# Fitting a nanobody to a helical face of a DUF7339 protein

A surface that mixes grease and charge makes two demands of a binder: cover the nonpolar side chains, and give the polar groups between them partners to replace the water they lose. This site, on a DUF7339 family protein from Lactococcus lactis, is such a surface. It is mostly helical, with tryptophans and aliphatic residues lying beside glutamates, a lysine and an arginine.

Target sequence: MTPTEFWMKLEIELANDNMTVAHFLRDIKSKGVTTNIWPYRASKDYPPVSLLKIVDKYFTEDEIYEICKLADRTDHENFALTLHPSKECIDRQRMRRRIKRNIN

Starting nanobody (VHH): QVQLVESGGGSVQAGGSLRLSCAASGYTYSIAAMAWFRQAPGKGDERVAVIYTMLGITNYADSVKGRFTISQDNAKNTVYLQMNSLKPEDTALYYCASYVSSGPYTIKKNWGQGTQVTVSS

In silico complex, binder last:
Amino acid sequence: MTPTEFWMKLEIELANDNMTVAHFLRDIKSKGVTTNIWPYRASKDYPPVSLLKIVDKYFTEDEIYEICKLADRTDHENFALTLHPSKECIDRQRMRRRIKRNIN
Amino acid sequence: QVQLVESGGGSVQAGGSLRLSCAASGYTYSIAAMAWFRQAPGKGDERVAVIYTMLGITNYADSVKGRFTISQDNAKNTVYLQMNSLKPEDTALYYCASYVSSGPYTIKKNWGQGTQVTVSS
């Protein structure tokens, strides 16, 4: 799932729940999510993990896993491992930890 | 104003098949998705299948995976639900929904009136 596909599907799912995007943004802010997601939506960028944790009910585990895999960032990889532990995710995490230790 | 007309409901024995149709008209913007819902007696609504028209993605409720198939004829703006291997627990009022884009960040959901499906043992 690409970032563009993520944002289109999220808006459809919000409409299914009788929510506008403005309503949703107020709702997550009242629940303590301080990340401003508007720039990510406007640029159709990879969503932050803080958003993925809130909206994971709207997506399959495979859809969330795939968008995290495409983002190729440490926090996205850690989140993907909690949803769908795979040898590839585990091995990539081990490699990153080895490189970080060796540099320091 | 979007109008949704369902057809193809009826009674069938367990193990049988039915095909539902939903025709959409009266919209002025693009259809982003179409879906089938069902409401069984004494239960809340369940979205059994959805097709995200511009994404080419379909999703199914776990209760119907492998048995139901959603498809779409874009030329007619009609969505179908092929229901195979029907079970008595599939008995419900089936209705379609459309998700129509009406501007940036705005999608509106519209409902059909529904068609009854009854599956007897």

All structures and effects here come from a structure prediction model, and real binding may differ. Numbering runs sequentially along each chain, without an antibody scheme.

At the start, the nanobody's Ala32, Ala33, Tyr52, Tyr99 and Ile107 gather around the target's Ile12, and framework Arg47 forms a salt bridge with the target's Glu13. Each variant edits the nanobody and is compared with the parent, the best design up to that point.

## Around the target's Ile12 and Asn16

The first variant changes alanine 33 to valine, tyrosine 52 to glutamate, tyrosine 99 to threonine and lysine 109 to asparagine. Ala33 and both tyrosines rest on the target's Ile12. Tyr52 also lies against target Lys9 and hydrogen-bonds to Glu13, while Tyr99 and Lys109 hydrogen-bond to target Asn16. The combination is expected to hurt badly, and no reliable binding pose emerges. Losing the rings around Ile12 and bringing an acid toward Glu13 are plausible causes, but no single edit can be blamed.

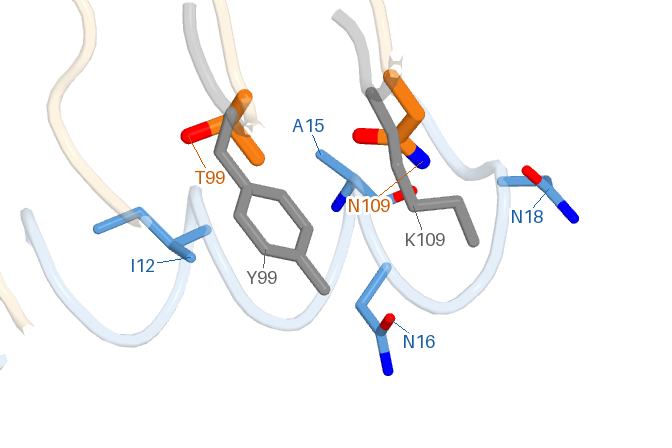
Tyrosine 99 to threonine and lysine 109 to asparagine, overlaid on the parent's pose near target Ile12, Ala15, Asn16 and Asn18, with old side chains gray, new ones orange and target residues blue. Each close-up shows one of several predicted models, with close polar atoms joined by dashes; the discussion ignores those that don't recur across predictions.

Next comes lysine 109 to arginine alone. The lysine lies against the target's Asn16 and bonds to its backbone. This edit is expected to hurt, and the model cannot place the nanobody with confidence. The charge is preserved, and there are no dependable contacts to explain the loss.

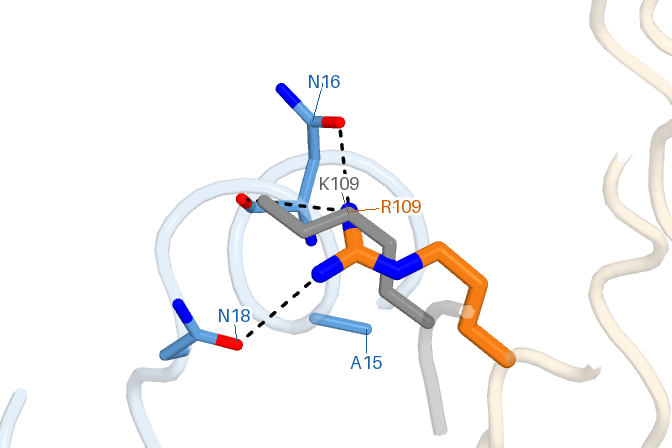
Lysine 109 to arginine, beside target Ala15, Asn16 and Asn18.

## CDR3 at the tryptophan patch, and its neighbours

Proline 104 to methionine is paired with tyrosine 105 to phenylalanine. The proline has no lasting contact, and the tyrosine leans on the target's Trp38 and Arg41. Together the edits are expected to help, and both enter the parent. Met104 covers target Trp38, Arg41 and Ala42. Phe105 nestles among target Trp7, Glu11, Leu14, Val21, Trp38 and Arg41, with a backbone hydrogen bond to Glu11. A ring without a hydroxyl probably enters this largely nonpolar pocket more easily, though the methionine may share the credit. The gain comes despite the nanobody's Asn59 losing its hydrogen bond to target Lys9.

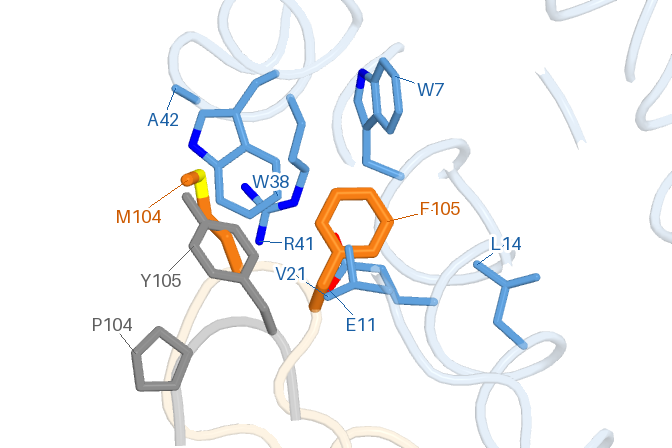
Proline 104 to methionine and tyrosine 105 to phenylalanine, among target Trp7, Glu11, Leu14, Val21, Trp38, Arg41 and Ala42.

Lysine 109 to arginine returns on this parent, where the lysine bonds to the target's Asn18 as well as the Asn16 backbone. Little change is expected, so lysine stays. Arginine still touches Asn16 and bonds to Asn18, but gives up the backbone bond. The effect of this edit appears to depend on the rest of the interface.

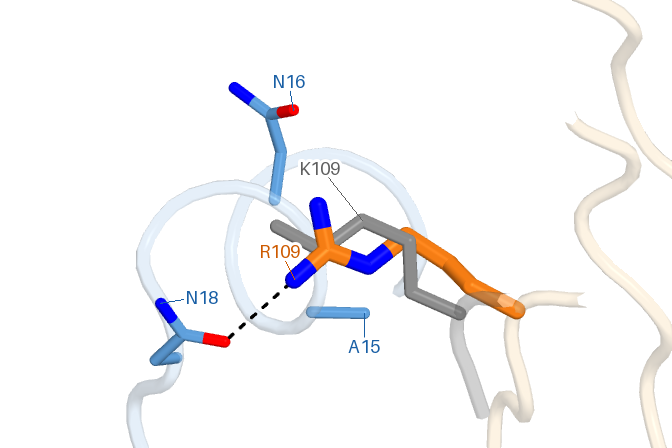
Lysine 109 to arginine, with target Ala15, Asn16 and Asn18.

Another variant combines methionine 54 to leucine with phenylalanine 105 to leucine. Met54 has no consistent partner in this parent, while Phe105 occupies the pocket lined by the target's Trp7 and Trp38. The pair is expected to hurt. Leu54 reaches target Met8, but Leu105 retains only Glu11, Val21 and Trp38, and the nanobody's Met104 slips off target Arg41 and Ala42. The thinner packing in CDR3 is the likelier cause.

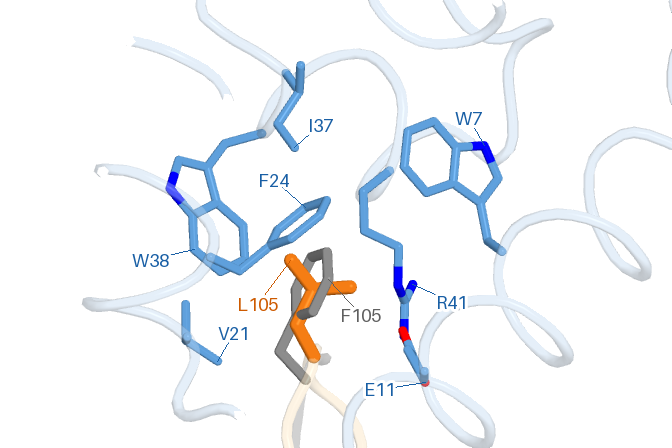
Phenylalanine 105 to leucine, with target Trp7, Glu11, Val21, Trp38 and Arg41.

Methionine 104 to glutamine alters the side chain spanning the target's Trp38, Arg41 and Ala42. It is expected to hurt. Glutamine touches only Arg41, and the nanobody's Phe105 loses its backbone bond to target Glu11. The two side chains are similar in length, which suggests that methionine's nonpolar character is what suits this surface.

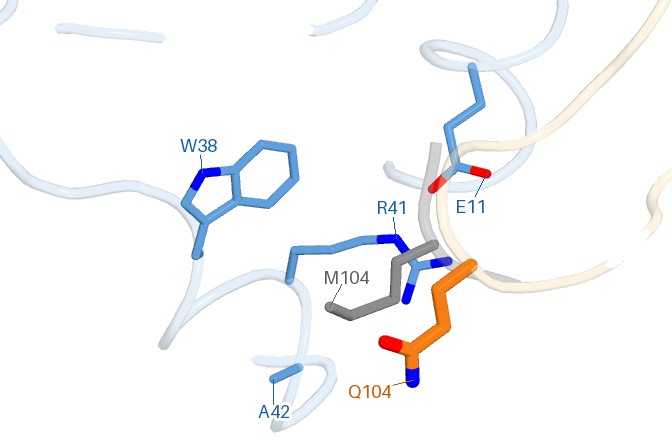
Methionine 104 to glutamine, near target Glu11, Trp38, Arg41 and Ala42.

A broader variant makes tyrosine 52 to arginine, methionine 54 to tyrosine, isoleucine 57 to phenylalanine and isoleucine 107 to valine. Tyr52 contacts the target's Lys9, Ile12 and Glu13, and Met54 lacks a regular partner. Ile57 grazes target Glu63, and Ile107 sits on Glu11 and Ala15. The set is expected to hurt severely, with no trustworthy pose. Arginine at 52 would remove a ring from Ile12 and bring positive charge near Lys9, though the other edits may also contribute.

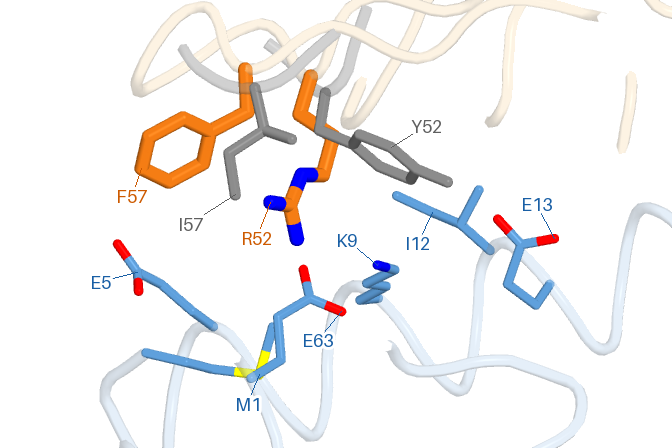
Tyrosine 52 to arginine and isoleucine 57 to phenylalanine, with target Lys9, Ile12, Glu13 and Glu63.

Phenylalanine 105 to leucine now appears alone, replacing the ring that reaches the target's Trp7, Leu14 and Val21. The edit is expected to hurt. Leucine stays against target Glu11, Trp38 and Arg41, but those other contacts and the backbone bond disappear. Being hydrophobic seems insufficient here, since the pocket probably also needs the ring's length and flat shape.

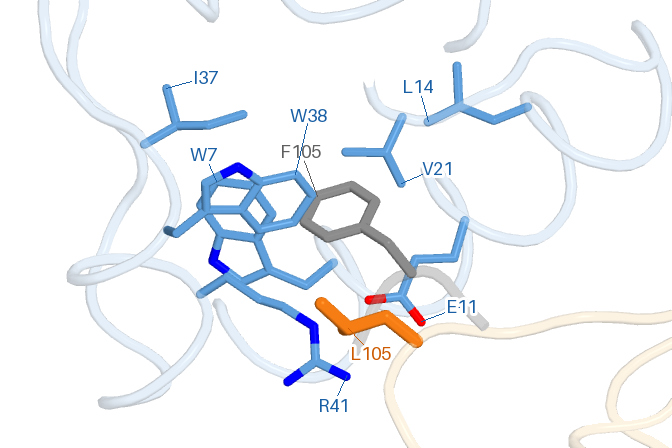
Phenylalanine 105 to leucine, among target Trp7, Glu11, Leu14, Val21, Trp38 and Arg41.

The next variant carries tyrosine 52 to threonine, tyrosine 99 to threonine, phenylalanine 105 to isoleucine and lysine 109 to glutamine. The tyrosines flank the target's Ile12, Phe105 fills the pocket, and Lys109 bonds to target Asn16 and Asn18. These edits are expected to hurt greatly, and the pose becomes uncertain. Replacing the rings with short branched side chains probably strips packing from several places at once.

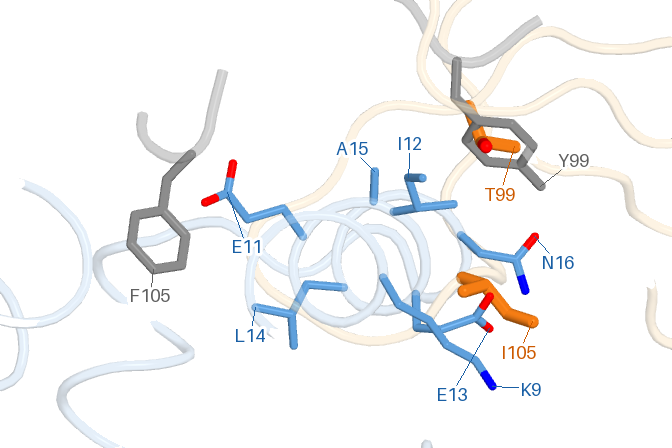
Phenylalanine 105 to isoleucine and tyrosine 99 to threonine, overlaid on the parent's pose with target Glu11, Ile12, Leu14, Ala15 and Asn16.

## CDR2 and the target's N-terminal end

Leucine 55 to asparagine changes a residue lying on the target's Glu5 and Met8. It is expected to help and is carried forward. Asn55 stays against Glu5 and hydrogen-bonds to it. The nanobody's Ala32 now meets target Met8, and its Met54 meets Thr4 and Glu5. An amide is probably a better neighbour for a carboxylate than leucine is, and the smaller side chain may let the loops settle closer.

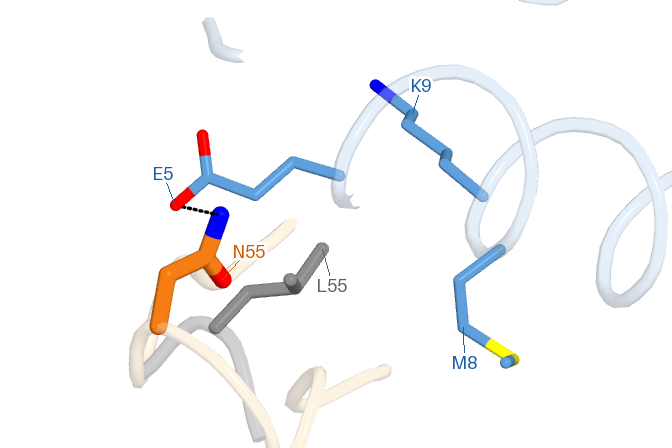
Leucine 55 to asparagine, beside target Glu5, Met8 and Lys9.

The following variant joins methionine 54 to aspartate, isoleucine 57 to arginine, serine 102 to valine and lysine 109 to arginine. Met54 touches the target's Thr4, Glu5 and Met8, Lys109 bonds to the Asn16 backbone, and Ile57 and Ser102 have no stable contacts. The group is expected to help, so all four edits join the parent.

Arg57 lies along target Met1 and forms salt bridges with Glu63 and Glu66. Arg109 bonds to the target's Ala15 backbone and Asn18, and the nanobody's Ser101 gains contact with target Met8. Val102 finds no partner, while Asp54 sits near the like charge of target Glu5. The salt bridges are an attractive explanation, but no variant isolates them, and Asp54 may be a cost that the others outweigh.

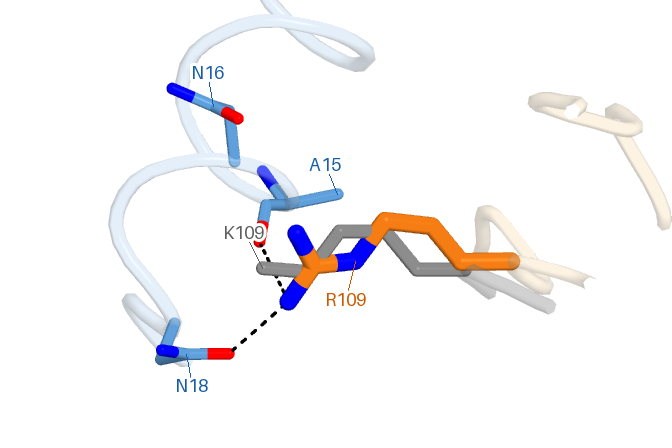
Lysine 109 to arginine, next to target Ala15, Asn16 and Asn18.

## The CDR3 tip and the flanking loops

Phenylalanine 105 to glycine removes the side chain between the target's Trp7, Leu14, Val21 and Trp38. This is expected to hurt heavily. Glycine only brushes target Glu11, Val21 and Arg41. The nanobody's Arg47 and Tyr99 lose their packing on target Asn16, and its Ser101 leaves Met8, although Arg109 gains a bond to Asn16. An empty pocket and a more flexible loop probably unsettle the wider interface.

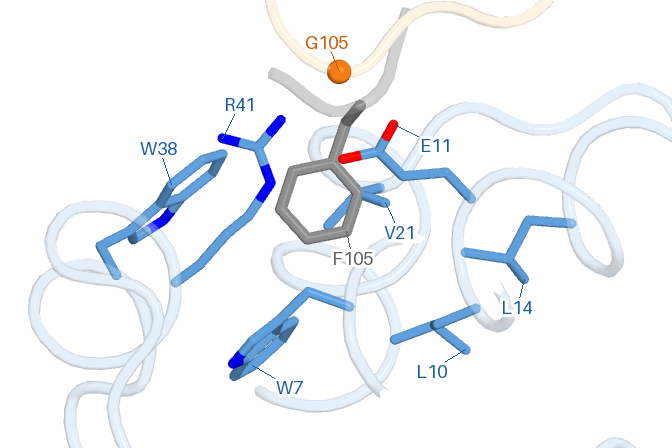
Phenylalanine 105 to glycine, with target Trp7, Glu11, Leu14, Val21, Trp38 and Arg41.

Serine 30 to glycine comes with threonine 106 to serine. Ser30, in CDR1, makes no sustained contact, and Thr106 just skims the target's Glu11. The pair is expected to make little difference and is not kept. Gly30 remains unengaged, and Ser106 skims Glu11 as before.

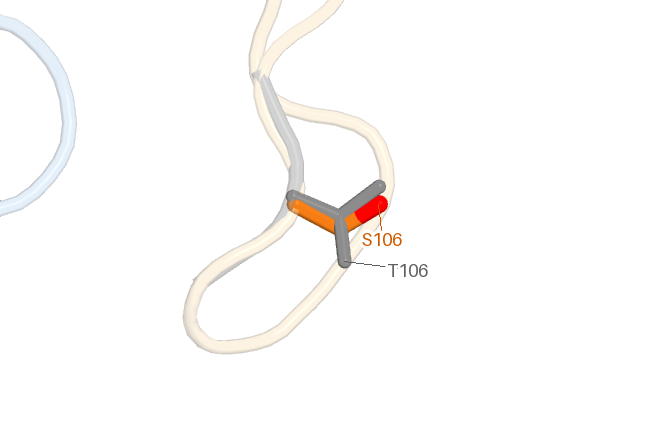
Threonine 106 to serine, with no target residue close enough to draw.

Threonine 106 to serine is then made alone, at the same glancing contact with target Glu11. It is expected to be neutral, and the parent stands. Serine keeps that faint touch, suggesting that threonine's methyl group adds little.

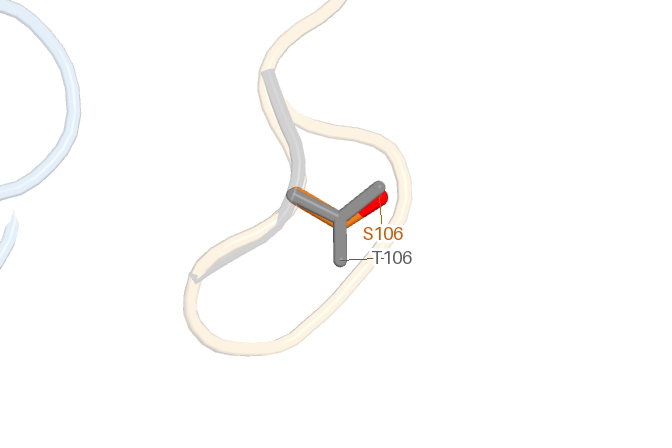
Threonine 106 to serine, with no target residue within drawing range.

Tyrosine 29 to serine shrinks a CDR1 residue with no regular target contact. No real change is expected, and the tyrosine stays. Serine finds no partner either, so the ring's loss probably costs little because it covered nothing on the target.

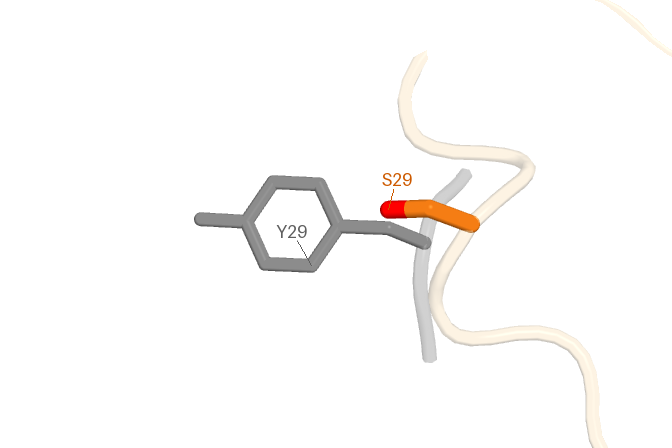
Tyrosine 29 to serine, with no target residue near enough to show.

Another variant brings together tyrosine 52 to asparagine, asparagine 55 to tyrosine, arginine 57 to lysine and methionine 104 to aspartate. On the target, Tyr52 contacts Lys9, Ile12 and Glu13, Asn55 touches Glu5, Arg57 pairs with Glu63 and Glu66, and Met104 covers Trp38, Arg41 and Ala42. The combination is expected to hurt sharply and yields no dependable pose. Small polar residues at 52 and 104 would leave nonpolar surface uncovered, but their share cannot be separated from the rest.

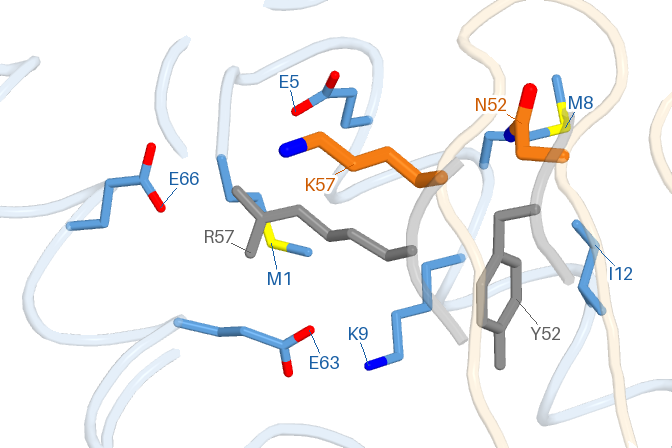
Arginine 57 to lysine and tyrosine 52 to asparagine, with target Met1, Lys9, Ile12, Glu63 and Glu66.

Phenylalanine 105 to tyrosine restores the starting residue, adding a hydroxyl to the ring in the target's Trp7 and Leu14 pocket. It is expected to hurt a great deal. Tyr105 touches only target Trp38 and Arg41, as it did at the start. The nanobody's Met104 loses those same residues and its Ser101 loses target Met8, while Arg109 gains contacts with Asn16. The pocket probably lacks room or a partner for the hydroxyl, which keeps the ring out. This supports a role for phenylalanine in the earlier paired gain.

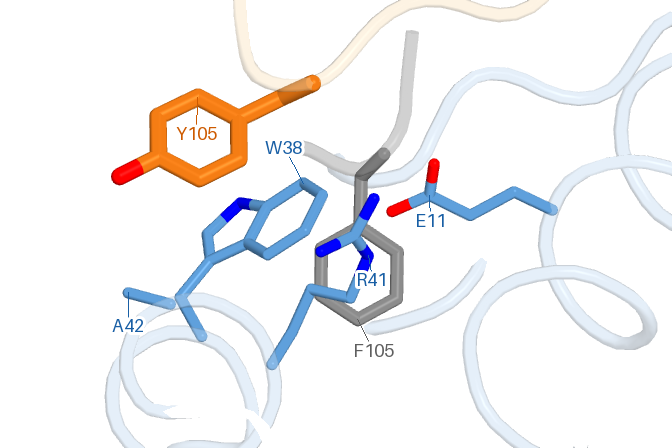
Phenylalanine 105 to tyrosine, with the parent overlaid on the variant's pose near target Glu11, Trp38, Arg41 and Ala42.

Tyrosine 29 to serine and threonine 106 to serine are combined, the first residue having no steady partner and the second grazing target Glu11. The expected effect is negligible, and neither edit is adopted. Both serines behave as they did separately, consistent with positions outside the working interface.

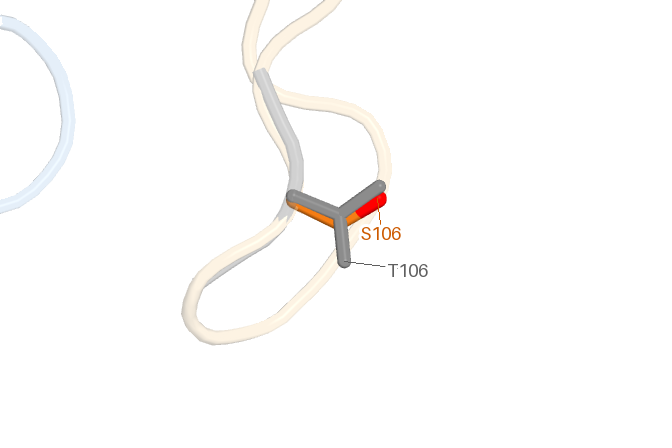
Threonine 106 to serine, again with no target residue close enough to draw.

A further variant makes tyrosine 52 to arginine, arginine 57 to tyrosine, glycine 103 to glutamate and phenylalanine 105 to threonine. Tyr52 sits on the target's Lys9 and Ile12, Arg57 pairs with Glu63 and Glu66, Gly103 brushes Glu11 and Arg41, and Phe105 fills the pocket. The set is expected to hurt badly, leaving no credible pose. Threonine at 105 could be enough, given the other substitutions there, but lost salt bridges, the missing Tyr52 ring and a new acid near Glu11 may all contribute.

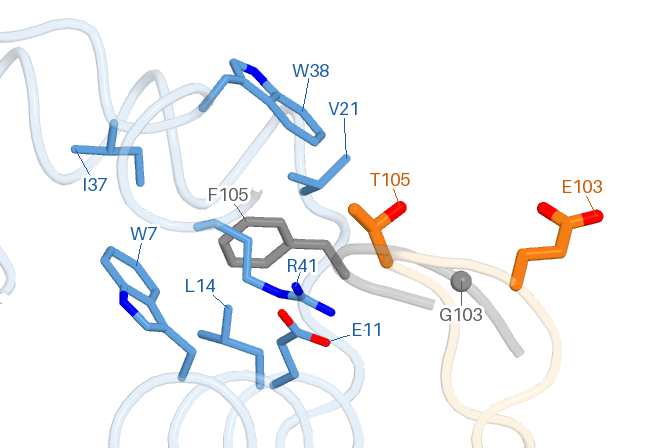
Phenylalanine 105 to threonine and glycine 103 to glutamate, overlaid on the parent's pose with target Trp7, Glu11, Leu14, Val21, Trp38 and Arg41.

## The whole interface

The best design carries Asp54, Asn55, Arg57, Val102, Met104, Phe105 and Arg109. It is predicted to bind far better than the starting nanobody, with a confidently modelled interface.

Final nanobody: QVQLVESGGGSVQAGGSLRLSCAASGYTYSIAAMAWFRQAPGKGDERVAVIYTDNGRTNYADSVKGRFTISQDNAKNTVYLQMNSLKPEDTALYYCASYVSVGMFTIKRNWGQGTQVTVSS

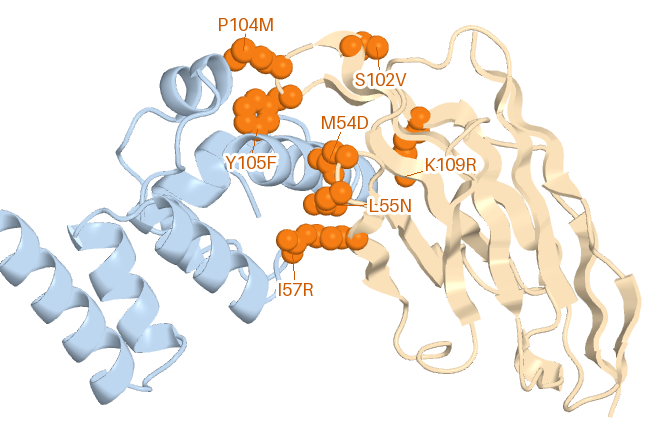
The final complex, with the target pale blue, the nanobody pale orange and side chains that differ from the start as orange spheres.

The predictions most clearly favor phenylalanine at nanobody position 105, in the pocket formed by the target's Trp7, Leu14, Val21 and Trp38. Leucine, glycine and tyrosine all fare worse there. Beside it, position 104 prefers nonpolar methionine to glutamine over target Trp38 and Ala42.

At the centre, the favored designs keep Ala33, Tyr52, Tyr99 and Ile107 around target Ile12, with Arg47 paired to Glu13. Every variant replacing Tyr52 loses a reliable pose, although each carries other edits too.

At the acidic edge, the predictions favor asparagine over leucine at 55, facing target Glu5. Arginine at 57, facing Glu63 and Glu66, is supported only as part of a group. Position 109 offers hydrogen-bond donors to the target's Ala15 to Asn18 stretch, with no consistent advantage for arginine over lysine. Asp54 and Val102 have no demonstrated merit of their own, and positions 29, 30 and 106 tolerate the smaller residues tried.

Above all, the predictions argue against shrinking or hydroxylating the ring at 105, making 104 polar, or replacing several central contacts at once.